# A minibinder on the surface of a SWIB domain

The binder covers a largely helical surface of a SWIB domain-containing protein from Rhodosorus marinus, where aromatic rings, methionine and proline lie among positively charged side chains. It has 63 residues and meets this surface with its second and third helices. All structures and affinities here are computed, and none comes from an experiment.

Target sequence: MNSVLSKVSRVASPAYSGHVRNLARGADKSGSAFYKTYELKPEMASFLGQSSMTSQAALKALYDYINANGLRSGKTITCDSKLKAISGKTEMTPPDVMKMMWQNLVR

Starting binder: SLAARKAAIEAKLSPEQRMDFETFIAMMRTGSPGDRKLALRVASDMADADPIYNEVKEYLLMQ

Predicted structure:
């Protein structure tokens, strides 16, 4: 009888996309593109710790990693060994990050 | 109107760029304040390669 789950706001960091409560507002009504989830290719899935994600969640996760590891200097992203394994590049620009994301989402 | 502005921008975008656009819109609609700032920053940075992303950013600011 205790159905007051919505009061729990102890979501950890949004970067992990675990128990994201705010998706409930449209989850059971929508087939729109911004709720679409994509299967991640194996290397990206291992890197992000999930087997499927929305494109916005995946993009956020990539940039959270980049920023947390200090990989961005100006407009250039210097790939560490993990990003290099996924992108095949030693450096990326923001368009490159976007392309890498789409290349690793199974459409 | 917002709908008219969205349609005008989409008419200038490639199919691939329209998918980027929808991703940014989703971040603005469903994201935290930090997610919205990220969407705006990435759109602004992408404008270096294609200035249409300046129009994308302006539309996102209206969300």

Every mutation is in the binder, and target residues are identified as such. Each mutant is made from the best design so far and compared with it.

## The two contact helices

Q: What does T30N do in helix 2?

A: Predicted affinity is essentially unchanged, and the starting design stays. Thr30 rests against target Phe34, whereas Asn30 finds no lasting partner. Binder Glu22 now reaches that ring, which may offset the loss.

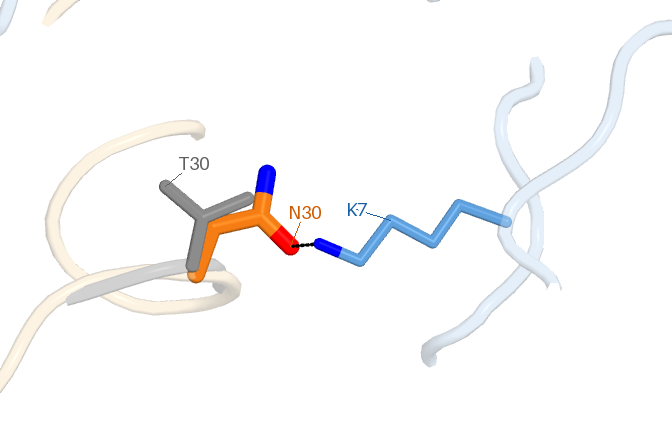
T30N near target Lys7, with the old binder laid onto the new pose; close-ups show the old side chain in gray, the new in orange and target residues in blue. Throughout, dashed lines are the polar contacts of just the one model drawn; the description keeps to bonds found in a majority of the models.

Q: How do M19V, T30I, D35G and R41D fare together?

A: Predicted affinity decreases, so they are dropped. Val19 keeps target Trp102 but loses target Arg107, and Gly35 gives up a salt bridge to target Lys60. These losses may outweigh Ile30 adding a contact with target Tyr35 and Asp41 removing a positive charge near target Arg72.

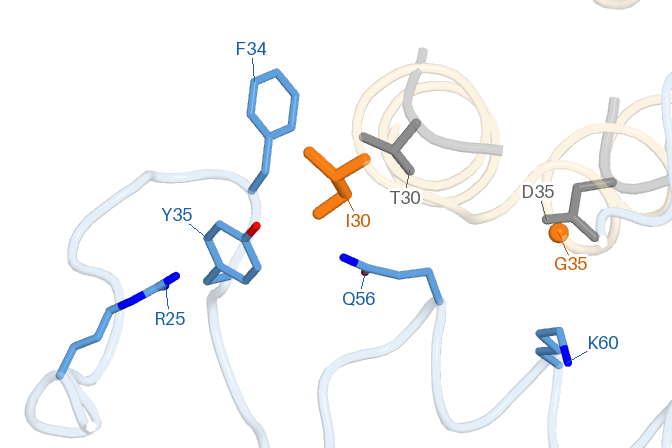
T30I and D35G with target Arg25, Phe34, Tyr35, Gln56 and Lys60.

Q: What follows from A49S in helix 3?

A: Predicted affinity increases greatly, and this becomes the best design so far. Both alanine and serine only graze target Pro95, so the added hydroxyl brings no new contact that explains the gain.

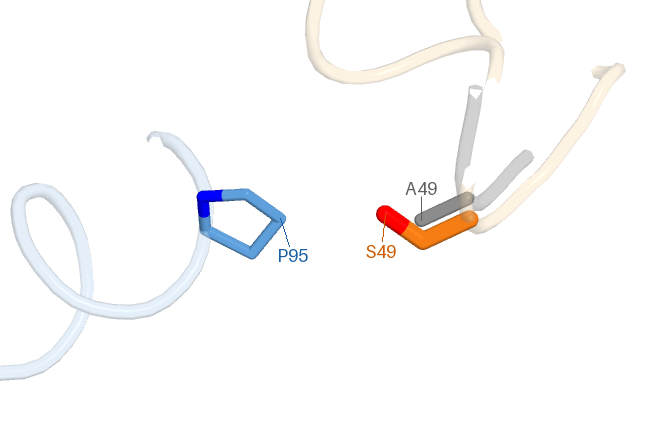
A49S beside target Pro95.

Q: With Ser49 in place, what does I25S do in helix 2?

A: It causes a large decrease in predicted affinity, and Ile25 stays. Both residues touch target Phe34, but a small polar serine probably covers the ring less well than a bulky hydrocarbon side chain.

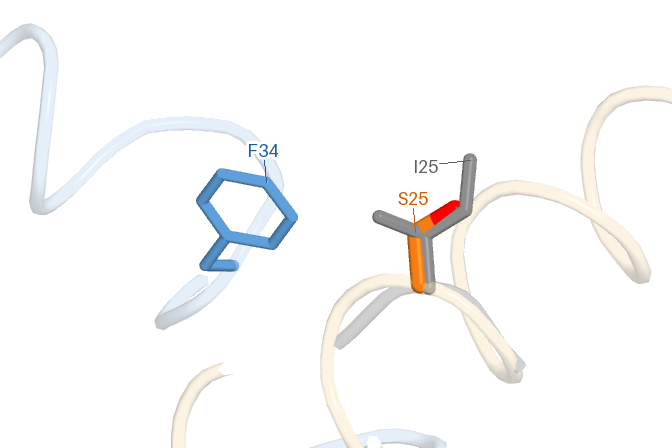
I25S beside target Phe34.

Q: What happens with M19I, I25K, D35E and D48Y?

A: Predicted affinity decreases sharply, and the set is discarded. The original residues span the interface: Met19 lies on target Trp102 and Arg107, Ile25 on target Phe34, and the aspartates pair with target Lys60 and Lys75. The mutant cannot be placed reliably on the target, so its contacts are unknown.

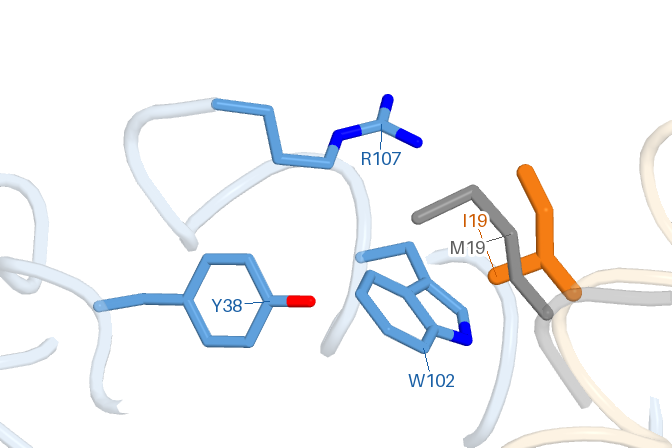
M19I with target Tyr38, Trp102 and Arg107.

Q: What is the effect of D20N, E22D, D50N and L61K?

A: Predicted affinity increases, and all four join Ser49 in the best design so far. Like Asp20, Asn20 lies against target Met98 and hydrogen-bonds to target Trp102. Positions 22, 50 (in a loop) and 61 (in helix 4) have no persistent target contact before or after. A neutral amide may suit the greasy surroundings at position 20, but the contacts do not explain the gain, and no mutation can be credited alone.

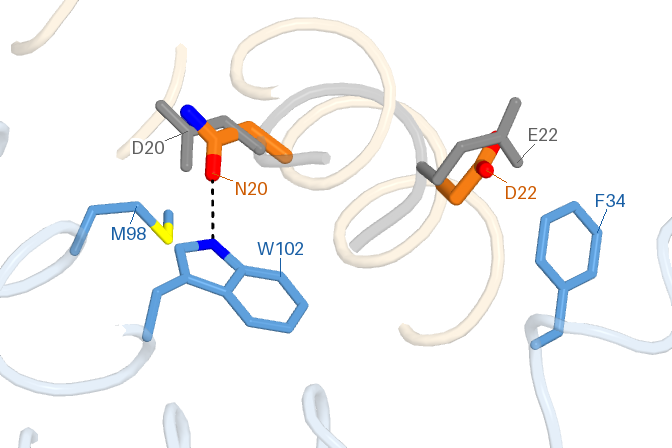
D20N and E22D with target Phe34, Met98 and Trp102.

## The target surface from Tyr63 to Trp102

Q: How does the design respond to M19F, R41V, M46K and D48L?

A: A large decrease in predicted affinity rules them out. Phe19 spreads over target Tyr38, Ser55, Met101, Trp102 and Leu105, but the binder shifts and Asn20 loses its hydrogen bond. Met46 covers target Pro94, Pro95 and Met98, whereas Lys46 retains only Pro95. Leu48 forfeits the salt bridge to target Lys75, and Val41 has no stable partner. Extra packing at one position seems unable to repay losses across the site.

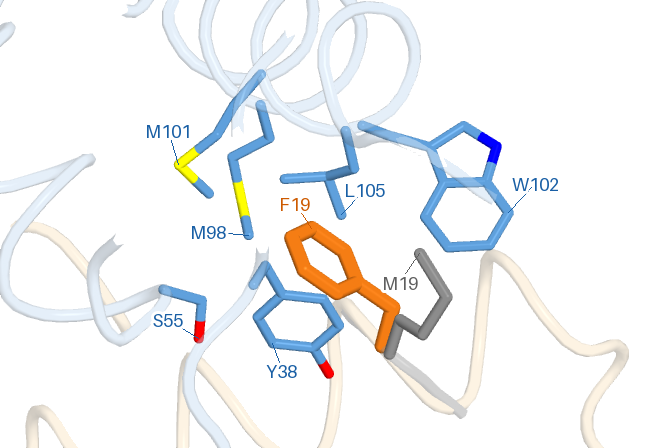
M19F with target Tyr38, Ser55, Met98, Met101, Trp102 and Leu105, the old binder laid onto the new pose.

Q: What does L38A do in helix 3?

A: Predicted affinity decreases greatly, so Leu38 remains. Leucine nestles against target Lys60 and Tyr63, while alanine holds neither. The likely cost is lost nonpolar packing on the lysine's carbon chain and the tyrosine ring.

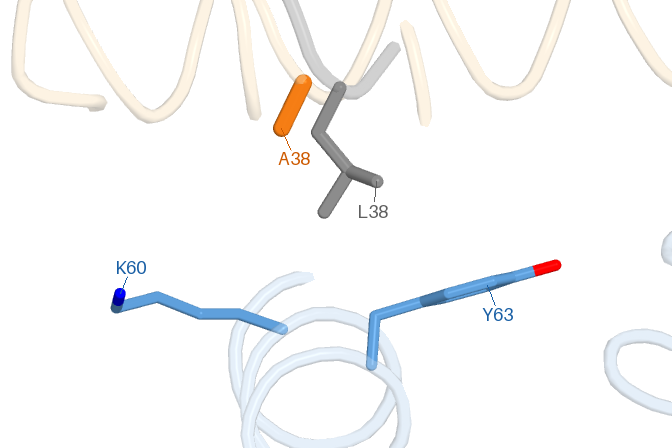
L38A with target Lys60 and Tyr63.

Q: And D45L, further along that helix?

A: There is little change in predicted affinity, and Asp45 stays. Aspartate forms a salt bridge with target Arg72 and touches target Lys75 and Pro94. Leucine packs against Arg72 and Pro94 instead, while binder Phe24 loses target Met98. The salt bridge appears replaceable, perhaps because the new packing compensates.

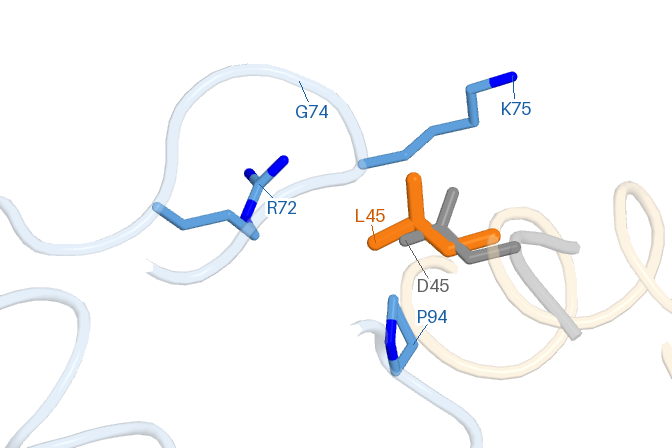
D45L with target Arg72, Gly74, Lys75 and Pro94.

Q: What comes of M19W, N20V, T23N and I25L, all in helix 2?

A: Predicted affinity decreases steeply, and none is kept. Trp19 hydrogen-bonds to target Tyr38 and broadens its packing around target Trp102, but Val20 cannot form Asn20's hydrogen bond. Asn23 keeps the bond to target Ser55 without threonine's packing, and Leu25 leaves target Phe34. The binder moves, breaking Asp35's salt bridge to target Lys60. As with Phe19, a large ring here accompanies a shift, though neither is tested alone.

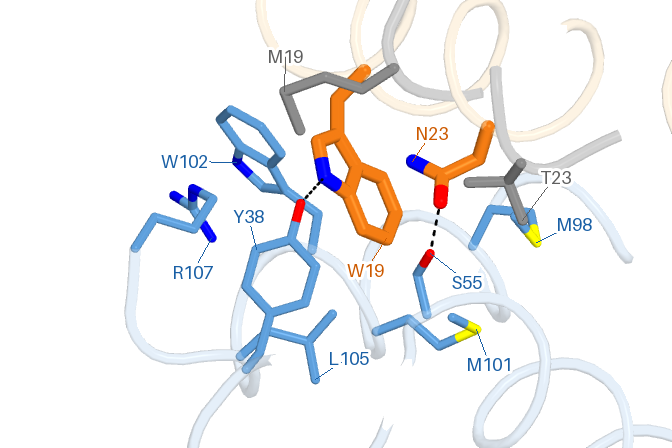
M19W and T23N with target Tyr38, Ser55, Met98, Met101, Trp102, Leu105 and Arg107.

Q: How do F24V, D35N, L38W and R41E perform?

A: The set brings a large decrease in predicted affinity and is dropped. Val24 only brushes target Met98, which Phe24 lies against. Asn35 still touches target Lys60 but lacks the charge for a salt bridge, and Trp38 keeps target Tyr63 while losing Lys60. Glu41 forms no lasting pair with target Arg72. The weakened hold on Lys60 and Met98 is a plausible cause.

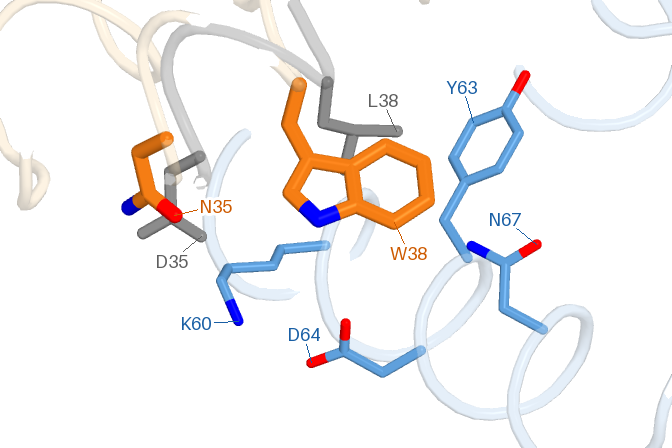
L38W and D35N with target Lys60, Tyr63, Asp64 and Asn67.

Q: What does N20F do on its own?

A: Predicted affinity decreases greatly, and Asn20 is retained. Phenylalanine touches target Met98, Lys99 and Trp102 but cannot hydrogen-bond to the tryptophan. Asp20 and Asn20 both make that bond, whereas Val20 also lacks it, suggesting that a compact polar group matters more here than added nonpolar surface.

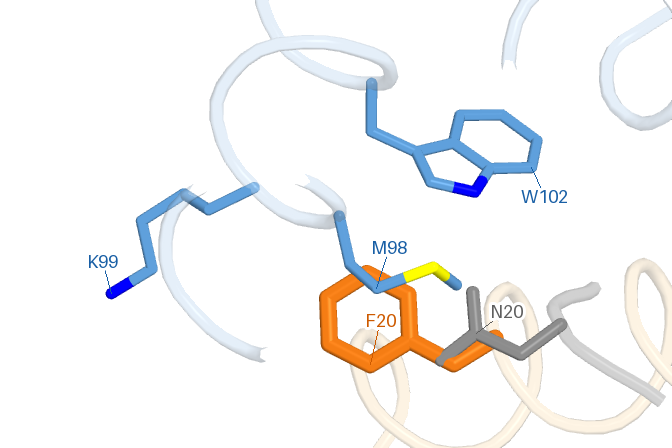
N20F with target Met98, Lys99 and Trp102.

## The target's Arg72 loop and Phe34 patch

Q: What results from I25L, R41Q, D45M and M46F?

A: Predicted affinity decreases sharply, so the design stands. Leu25 still meets target Phe34, and Phe46 keeps methionine's partners, target Pro94, Pro95 and Met98. Gln41 removes the like charge near target Arg72, while Met45 loses the salt bridge to it. Since D45L tolerates that loss, the contacts offer no clear explanation; a rigid ring may fit position 46 poorly.

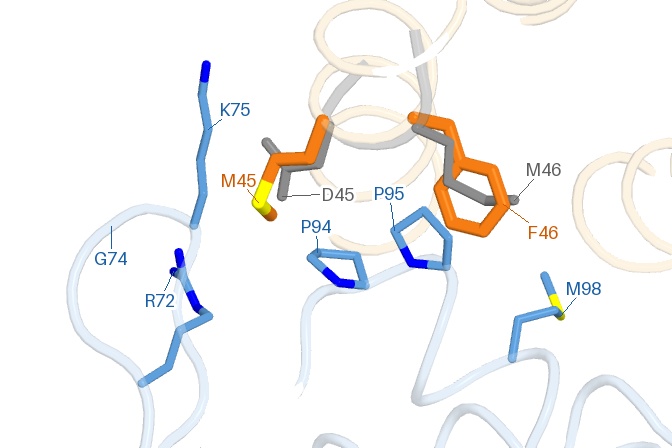
M46F and D45M with target Arg72, Gly74, Lys75, Pro94, Pro95 and Met98.

Q: What about I25F, R29Y, D45Q and D48S?

A: Predicted affinity holds about level, and the set is not adopted. Phe25 and Tyr29 lie against target Phe34, as Ile25 and Arg29 do. Both aspartates' salt bridges disappear, but Gln45 hydrogen-bonds to the backbone of target Gly74, and Ser48 to target Lys75. Binder Phe24 also gains target Leu59, and binder Arg41 packs against target Arg72. These interactions may stand in for the charge pairs.

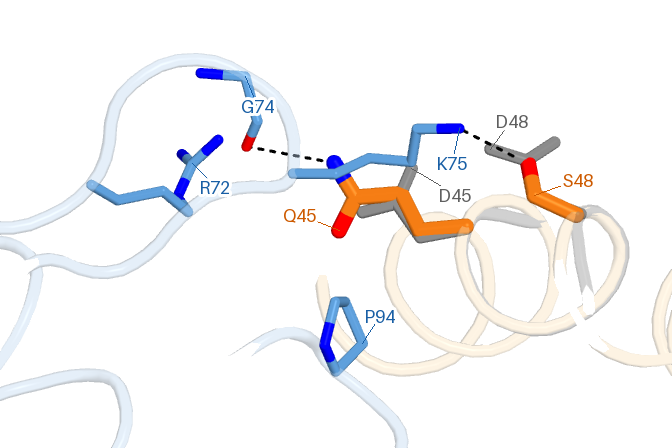
D45Q and D48S with target Arg72, Gly74, Lys75 and Pro94, the old binder laid onto the new pose.

Q: How do I25V, L38A, R41S and D45N affect the design?

A: Predicted affinity decreases greatly, and they are discarded. Val25 no longer holds target Phe34, Ala38 again loses target Lys60 and Tyr63, and Ser41 has no stable partner. Asn45 keeps target Lys75 and Pro94 without the salt bridge. L38A is very costly alone and could account for the result.

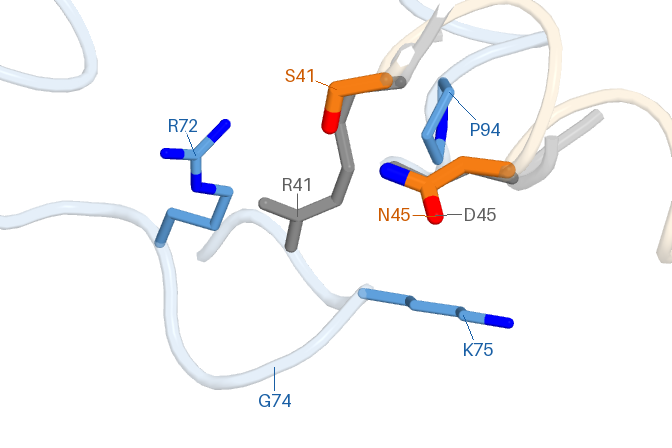
D45N and R41S with target Arg72, Gly74, Lys75 and Pro94.

Q: What does R41Q do by itself in helix 3?

A: Predicted affinity hardly moves, and Arg41 stays. Glutamine removes the positive charge near target Arg72 but makes no enduring contact, and binder Asp45 slips off target Lys75. Any repulsion between the arginines seems to cost little, perhaps because these flexible side chains can avoid each other.

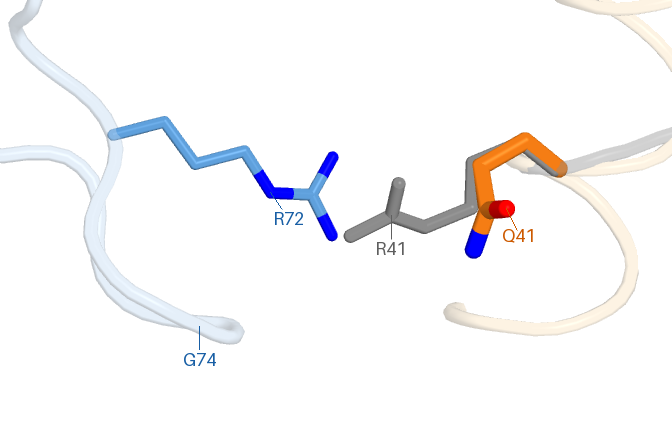
R41Q with target Arg72 and Gly74.

Q: What follows from T23I, I25F, L38E and D45Y?

A: There is a large decrease in predicted affinity, and none carries forward. Ile23 extends its packing to target Leu59, Met101 and Trp102 but loses the hydrogen bond to target Ser55. Phe25 misses target Phe34 this time, and Glu38 touches target Tyr63 without pairing with target Lys60. Tyr45 trades the salt bridge for a hydrogen bond to the backbone of target Gly74. The losses at positions 23, 25 and 38 may all contribute.

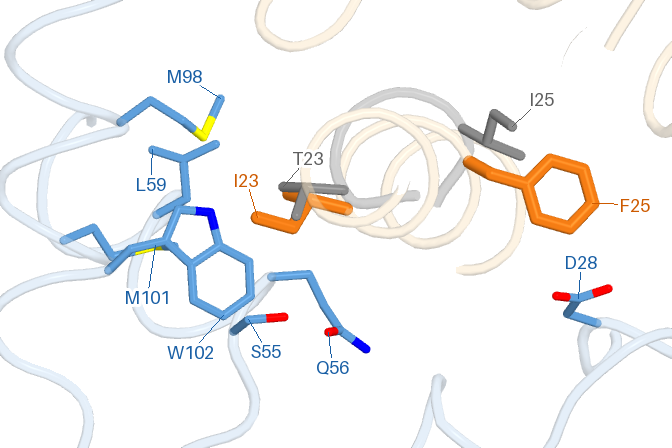
T23I and I25F with target Asp28, Ser55, Gln56, Leu59, Met98, Met101 and Trp102.

Q: What does R29Y do alone in helix 2?

A: Predicted affinity stays much the same, so Arg29 remains. Both side chains rest on target Phe34, suggesting that arginine's long chain and tyrosine's ring serve about equally well.

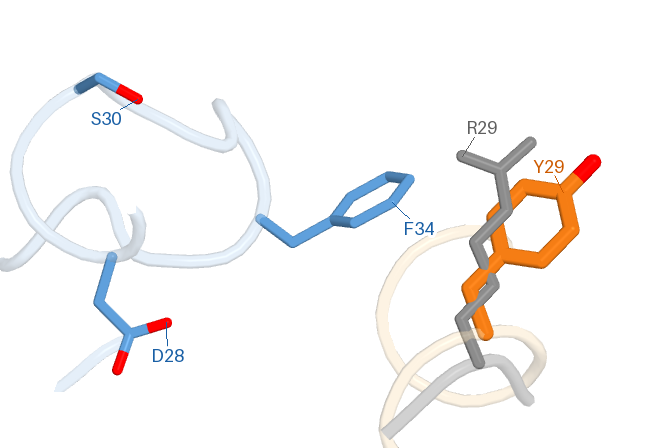
R29Y with target Asp28, Ser30 and Phe34.

## The whole interface

The best design overall carries A49S together with D20N, E22D, D50N and L61K. Its predicted affinity is far higher than the starting binder's, and its interface is modelled with confidence.

Final binder: SLAARKAAIEAKLSPEQRMNFDTFIAMMRTGSPGDRKLALRVASDMADSNPIYNEVKEYLKMQ

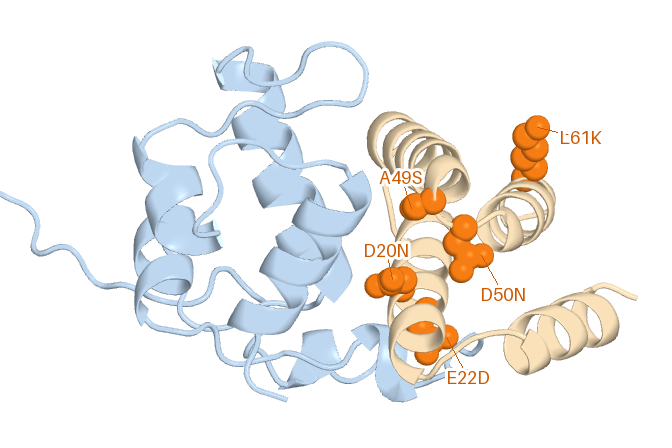
The final complex, with the target pale blue, the binder pale orange and side chains that differ from the start as orange spheres.

On helix 2, the predictions favor a compact hydrogen-bonding residue at position 20, against target Met98 and Trp102, and a sizeable nonpolar one at position 25, against target Phe34. On helix 3, they favor leucine at position 38, against target Lys60 and Tyr63, and serine over alanine at position 49, for reasons that remain unclear.

The predictions also support keeping Met19 on target Trp102 and Arg107, Thr23 bonded to target Ser55, Phe24 on target Met98, Asp35 paired with target Lys60, and Met46 across target Pro94, Pro95 and Met98. This evidence is weaker, since these positions change only in groups. Binder Ala26, Met27 and Val42 add packing but are untested.

Positions 29, 30, 41 and 45 each accept a substitution with little predicted effect, and position 48 accepts a hydrogen-bonding serine in one combination. The predictions argue against shrinking Leu38, making position 25 small and polar, or exchanging the hydrogen bond at position 20 for bulk. They also caution against large rings at position 19, whose extra contacts come with a displaced binder.